The starting design is a 91-residue helical minibinder that rests mainly by its second helix against the bacterial TrpR-like protein YerC/YecD.

Target: MGNGIEKEEKKILENFAATELFRAILTLKNVDECRRFFRDVCTIGEIREISARLQIARKLSGSAPPSYEDIAEQLTTSTATVTRVAHWLHHGRGGYPLILKRLGY

Starting design: SKEERRYRDLKAIGDSIAVKLEAGRKAYKAVAKIKDKEQLENAKTGLLAELIDLLIEAKILAESTKNAKLKKYLNRLADETEKLVEKVAGL

Predicted complex (target, then binder):
């Protein structure tokens, strides 16, 4: 059902510009370099949104995760946002599980 | 009630998706008129990215509710968005 969508998504994510972005990210050596690069290319609001999604995923992956309502309250976000992150954590493209494992979560 | 509030919240997000889908249909018409190949491919890619995100959002919301009418509404939005994705991809 979603094969056509995943094919089009893959074309976009594998294009030259996206690949160059990912190569640039792979050169970042420490948190200070990440702050500098992402501040140049993102707004503060965008960084806050991405950061919040990672914190939601972290809370959901724990051994006794809070309810979606509790997570939304704790992080001052909506249950809709928590639901979206939960979907990507469990049924996405594997990015959250990969990174959370590497960070020790 | 909490259940009625959740229904209204999800319905409102669905209505926002419907507005964005209609904007996407208008964008499709504009993109379809672009004659320069490079400009067409760039515009097509941008529109596809927006529509793919919209489609995934509609599917996620449909899965998140057990209310039959709301689920049917959101699945219809997903189906219509998918058709538009296919049309844009074919440009």
């Amino acid at each position: 059902m979603g094969n056509g969508i995943e094919k089009e998504e893959k074309k976009i994510l594998e294009n030259f510009a996206a690949t160059e972005l990912f190569r640039a990210i792979l050169t970042l050596k420490n948190v200070d370099e990440c702050r500098r690069f992402f501040r140049d290319v993102c707004t503060i609001g965008e960084i806050r949104e991405i950061s919040a999604r990672l914190q939601i995923a972290r809370k959901l992956s724990g051994s006794a995760p809070p309810s979606y309502e509790d997570i939304a309250e704790q992080l001052t976000t909506s249950t809709a946002t928590v639901t979206r992150v939960a979907h990507w954590l469990h049924h996405g493209r594997g990015g959250y599980p990969l990174i959370l494992k590497r960070l020790g979560y | 009630s909490k259940e009625e509030r959740r229904y209204r919240d999800l319905k409102a997000i669905g209505d926002s998706i419907a507005v964005k889908l209609e904007a996407g249909r208008k964008a499709y018409k504009a993109v379809a008129k672009i004659k320069d190949k490079e400009q067409l491919e760039n515009a097509k890619t941008g529109l596809l990215a927006e529509l793919i995100d919209l489609l995934i959002e509609a599917k996620i919301l449909a899965e998140s509710t057990k209310n039959a009418k709301l689920k049917k509404y959101l699945n219809r939005l997903a189906d219509e968005t998918e058709k538009l994705v296919e049309k844009v991809a074919g440009l």

Along binder helix 2, T45, I52 and L55 cover a patch formed by target I5, E8 and I12. Binder I56 meets target W88, binder E57 forms a salt bridge with target R84, and binder I60 lies against target R84 and H87. From helix 3, V85 and A89 reach target I5 and E8, while R6 in helix 1 pairs with target E69.

None of these binders has been made or assayed, so all structures and binding effects are predictions. Each mutant is built on and compared with the best design so far, called the working design.

## Mutant 1

Problem: What follows from changing E to A at position 63, in helix 2?

Solution: Predicted binding is about the same, so the starting design stays. Neither glutamate nor alanine holds a steady contact with the target here.

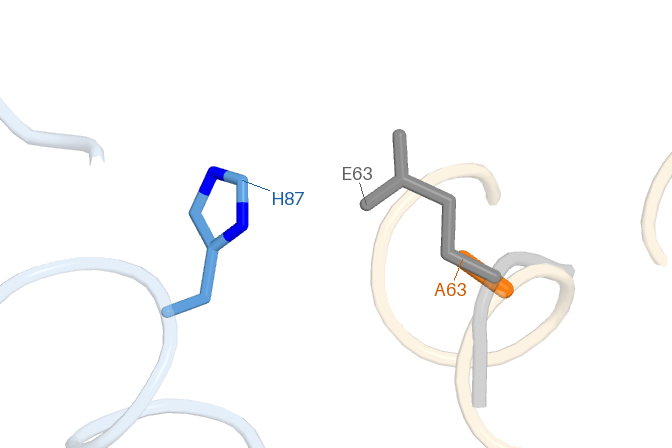
E to A at position 63, with the old side chain gray, the new one orange and target H87 blue. In every panel, a dashed line is a polar contact in that particular model; only those that persist from model to model count as bonds in the text.

## Mutant 2

Problem: How does E to D at position 57, in helix 2, fare?

Solution: It is predicted to improve binding and enters the working design. Both acids lie against target R84 and form a salt bridge with it, so the contacts alone do not explain the gain. The shorter aspartate may give up less flexibility on pairing.

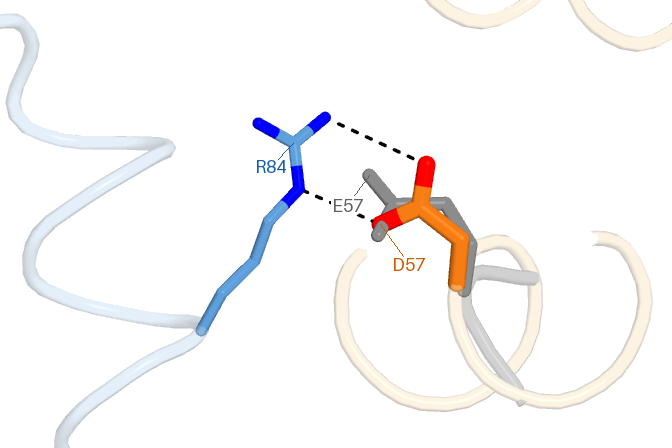
E to D at position 57, with target R84.

## Mutant 3

Problem: What is the effect of L to Y at position 55, in helix 2?

Solution: The edit is predicted to improve binding and is kept. Tyrosine retains leucine's contact with target I5, reaches M1 and hydrogen-bonds to the backbone of G2. A ring with a polar tip seems to suit this end of the target chain. Nearby, binder I56 gains target M1, while binder I52 loses target I5.

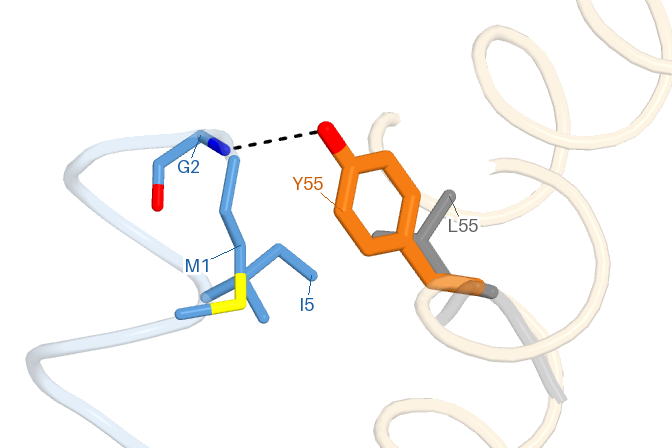
L to Y at position 55, with target M1, G2 and I5.

## Mutant 4

Problem: What does a charge reversal in helix 2, E to K at position 63, do?

Solution: It is predicted to impair binding severely and is dropped. Glutamate only grazes target H87, whereas lysine settles against H91 and the binder shifts. Binder R5 and R6 gain contacts with target E69 and Y68, respectively, but binder Y55 and I56 lose target M1, and binder I60 loses target R84. The rearrangement probably accounts for the cost.

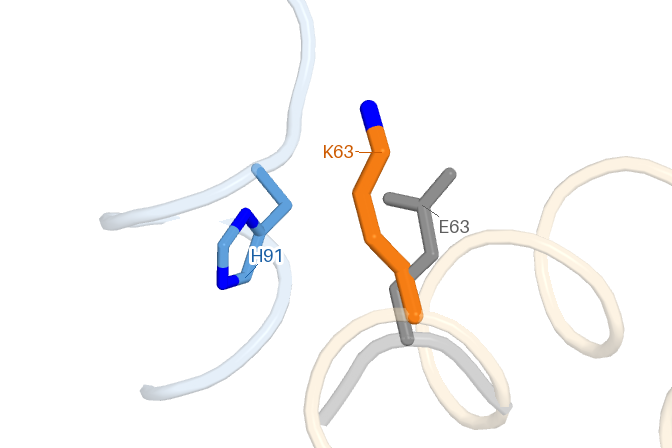
E to K at position 63, with target H91 and the old binder laid onto the new pose.

## Mutant 5

Problem: Helix 2 receives D to A at position 57, I to A at position 60 and L to I at position 61. What results?

Solution: Together they are predicted to impair binding greatly, and none is kept. A57 loses the salt bridge to target R84, and A60 retains target H87 but no longer reaches R84. Position 61 stays marginal. New hydrogen bonds from binder E63 to target H87 and H91 do not compensate. Releasing R84 is a likely cause, though no single edit can be blamed.

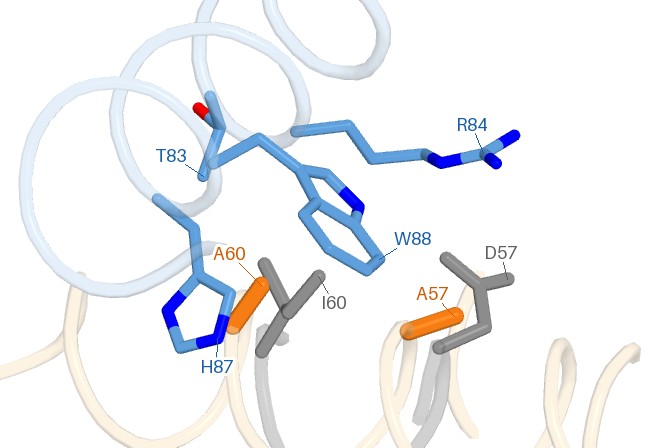
I to A at position 60 and D to A at position 57, with target T83, R84, H87 and W88.

## Mutant 6

Problem: How do Q to R at position 39 and I to Y at position 56, both in helix 2, fare together?

Solution: They are predicted to leave binding much as it is, so the working design stands. Position 39 has no lasting target contact either way. Y56 keeps target W88, trades M1 for I5 and hydrogen-bonds to E9 and R93. However, binder Y55 loses target M1 and its hydrogen bond to G2, so gains and losses may cancel.

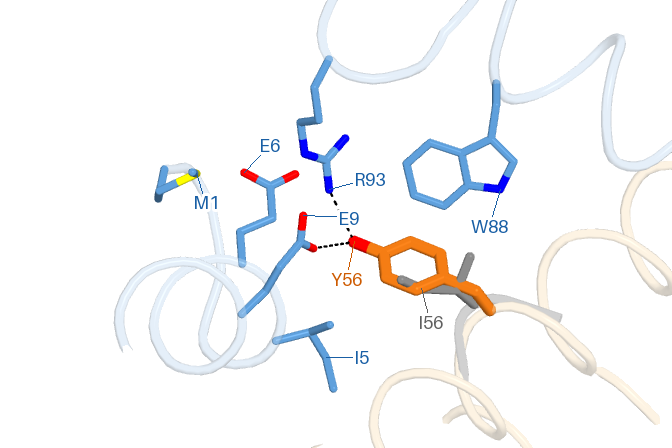
I to Y at position 56, with target M1, I5, E9, W88 and R93.

## Mutant 7

Problem: What comes of A to L at position 49 with I to M at position 56, both in helix 2?

Solution: The pair is predicted to impair binding sharply and is discarded. Beforehand, A49 just brushes target I12, and I56 rests against target M1 and W88. The mutant cannot be placed reliably on the target, so there are no new contacts to explain the result.

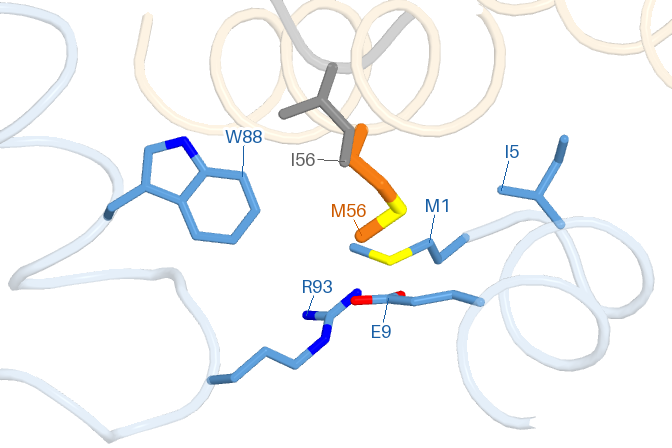
I to M at position 56, with target M1, I5, E9, W88 and R93.

## Mutant 8

Problem: How does the design respond to L to Y at position 61, in helix 2?

Solution: Tyrosine is predicted to improve binding and is carried forward. Leucine hardly reaches target R84, but the ring lies against A80 and T83 and hydrogen-bonds to the backbone of A80. This added reach plausibly explains the gain. Binder I52 also regains target I5, while binder Y55 and I56 lose target M1.

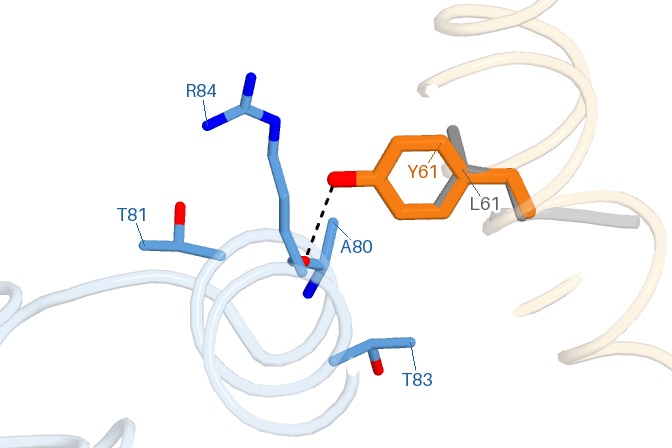
L to Y at position 61, with target A80, T81, T83 and R84.

## Mutant 9

Problem: What happens with L to M at position 48 and Y to S at position 61, both in helix 2?

Solution: This mutant is predicted to impair binding and is set aside. M48 sits closer against target E8 and I12 than leucine does, but S61 gives up all of tyrosine's contacts with target A80 and T83. Among other shifts, binder T45 loses target I12 and binder I52 loses target I5. Removing the ring may be the main cost, but the edits are not separated.

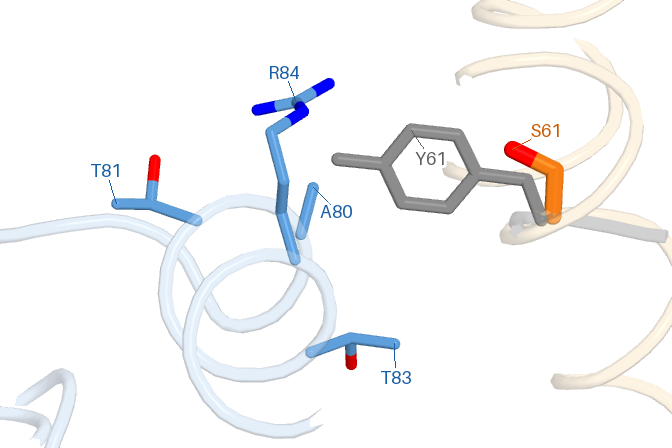
Y to S at position 61, with target A80, T81, T83 and R84.

## Mutant 10

Problem: What is the effect of L to I at position 91, the binder's last residue?

Solution: Binding is predicted to stay about level, and leucine remains. Neither side chain engages the target steadily from this terminal loop.

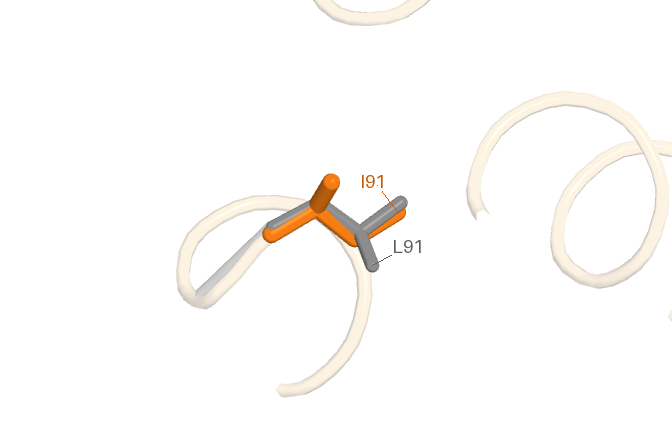
L to I at position 91, with no target residue close enough to draw.

## Mutant 11

Problem: How does E to S at position 63, in helix 2, fare?

Solution: Little change in binding is predicted, and the edit is not adopted. Glutamate only skims target H87 and serine makes no stable contact, so little appears to be lost.

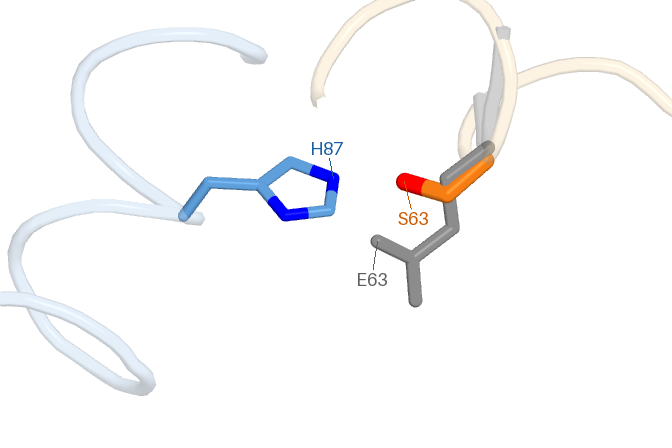
E to S at position 63, with target H87.

## Mutant 12

Problem: Helix 2 takes Y to W at position 55 and I to Y at position 56. What follows?

Solution: The combination is predicted to improve binding, and both edits are kept. W55 covers target G2 and I5, as tyrosine does. Y56 keeps target W88, adds I5 and E9, and hydrogen-bonds to E9 and R93, a mixed site suited to a ring with a hydroxyl. Binder D57 fits less closely against target R84 but keeps its salt bridge. Since Y56 brings no net gain in mutant 6, its value may depend on its neighbours.

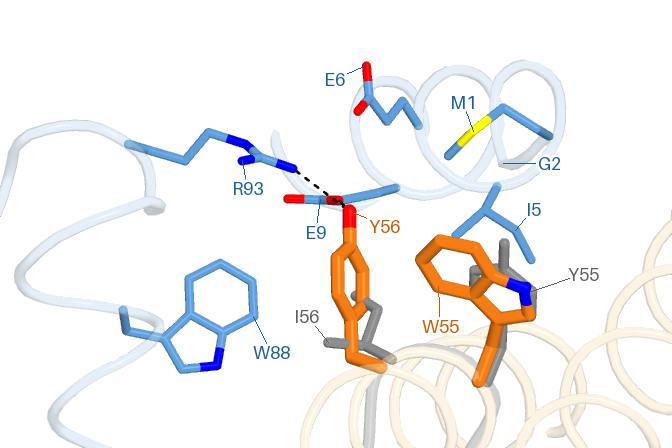
I to Y at position 56 and Y to W at position 55, with target G2, I5, E9, W88 and R93.

## Mutant 13

Problem: What does I to S at position 60, in helix 2, do?

Solution: This edit alone is predicted to impair binding greatly, so isoleucine stays. Isoleucine spans target R84 and H87, whereas serine reaches only H87. The site appears to need nonpolar bulk against the arginine's hydrocarbon stem.

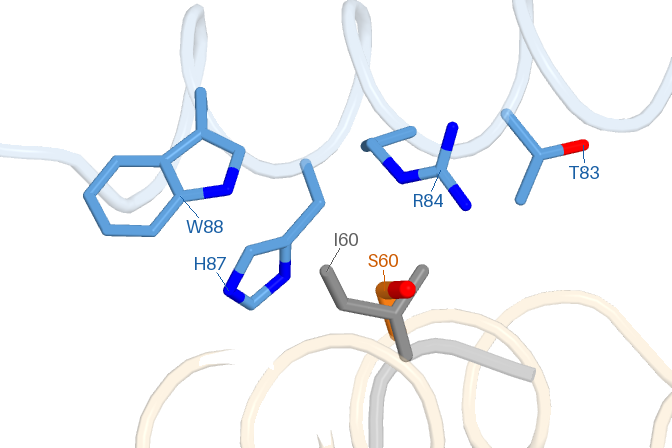
I to S at position 60, with target T83, R84, H87 and W88.

## Mutant 14

Problem: What results from A to Y at position 89, in helix 3?

Solution: The larger residue is predicted to impair binding and is not kept. Tyrosine preserves alanine's contact with target E8 and adds a hydrogen bond to K11, so the contacts do not explain the loss. An extra hydrogen bond does not guarantee a better design.

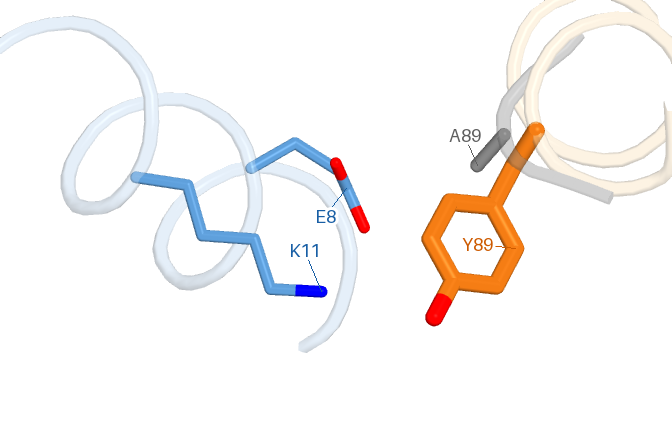
A to Y at position 89, with target E8 and K11.

## Mutant 15

Problem: How do L to S at position 48, A to L at position 49 and I to N at position 60, all in helix 2, fare?

Solution: They are predicted to impair binding heavily, and the working design stands. S48 remains at the fringe of the interface, and L49 makes firmer contact with target I12. N60 hydrogen-bonds to target H87 but loses R84. That loss echoes mutant 13, although the other edits may contribute.

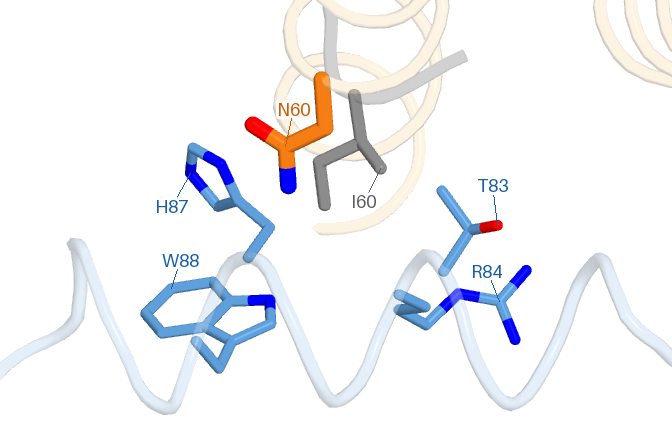
I to N at position 60, with target T83, R84, H87 and W88.

## Mutant 16

Problem: What comes of W to N at position 55 with I to N at position 60, both in helix 2?

Solution: The pair is predicted to impair binding severely and is dropped. N55 keeps target I5 but loses G2. N60 again loses target R84, while making a backbone hydrogen bond with H87. Small polar amides probably cannot replace the nonpolar surface removed, though each edit's share is unknown.

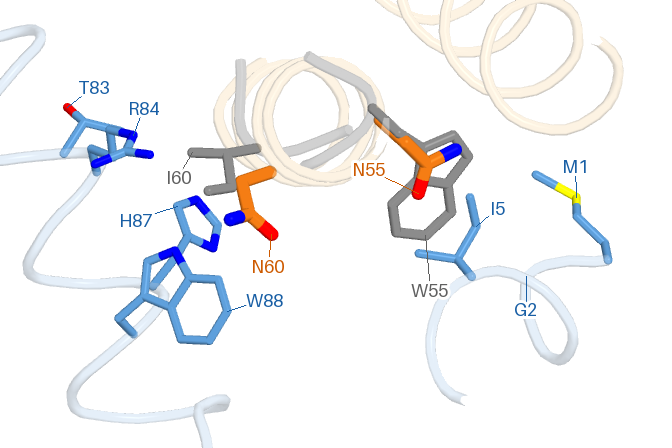
I to N at position 60 and W to N at position 55, with target G2, I5, R84 and H87.

## Mutant 17

Problem: Helix 1 takes L to Y at position 10 and I to A at position 13, and helix 2 takes S to A at position 64. What happens?

Solution: The set is predicted to improve binding and joins the working design. Where leucine has no steady contact, Y10 lies against target A80 and T83 and hydrogen-bonds to T83, which binder Y61 releases. Binder R5, R6 and D9 gain target T79, Y68 and S78, respectively. Positions 13 and 64 stay marginal. Closer engagement of helix 1 may explain the gain, but no edit is isolated.

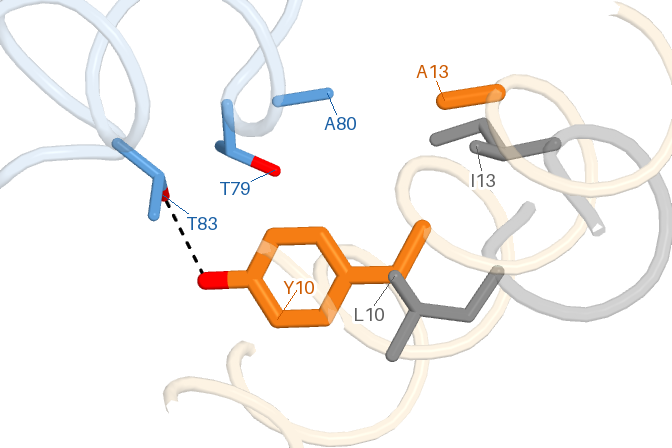
L to Y at position 10 and I to A at position 13, with target T79, A80 and T83.

## Mutant 18

Problem: What is the effect of E to Q at position 63, in helix 2?

Solution: Predicted binding hardly moves, so glutamate stays. It has no steady target contact here, and glutamine merely brushes target H87.

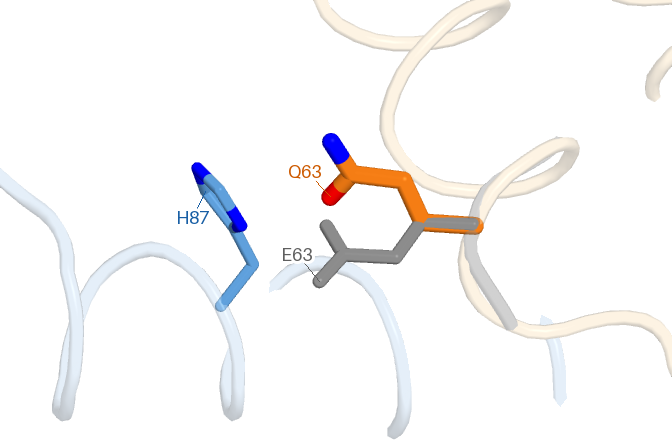
E to Q at position 63, with target H87.

## The resulting design

Mutant 17 is the best overall and is predicted to bind far better than the start. It carries Y10, A13, W55, Y56, D57, Y61 and A64, and its interface is modelled with confidence.

Final design: SKEERRYRDYKAAGDSIAVKLEAGRKAYKAVAKIKDKEQLENAKTGLLAELIDLWYDAKIYAEATKNAKLKKYLNRLADETEKLVEKVAGL

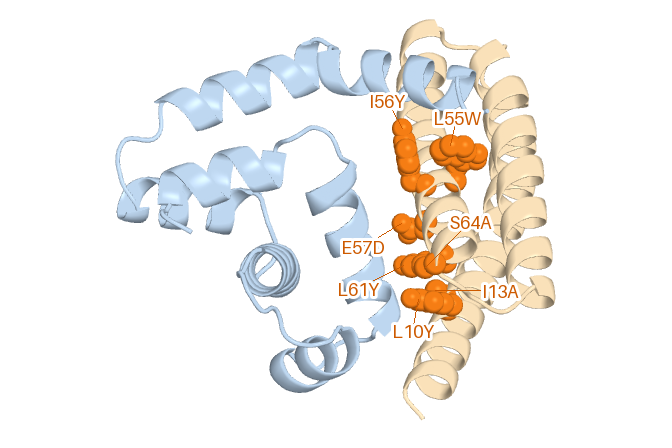
The final complex, with the target pale blue, the binder pale orange and side chains that differ from the start as orange spheres.

## What this target wants

The predictions favor an interface centred on binder helix 2. Position 60 calls for a bulky nonpolar side chain such as isoleucine, which ends up among target T83, R84, H87 and W88. Position 57 suits an acid paired with target R84, preferably aspartate. Aromatic residues are favored together at 55 and 56, with tryptophan over target G2 and I5, and tyrosine reaching target E9, W88 and R93.

Around target A80 and T83, the predictions favor tyrosine at binder position 61 and, alongside alanines at 13 and 64, at position 10. Binder R6 and D9 add polar links to target E69 and T79, while binder T45, I52, V85 and A89 cover the target's first helix.

The predictions argue against small or polar residues at binder position 60, tyrosine at 89, and combinations that remove the ring at 55 or 61. Position 63 tolerates alanine, serine and glutamine, but lysine there is best avoided.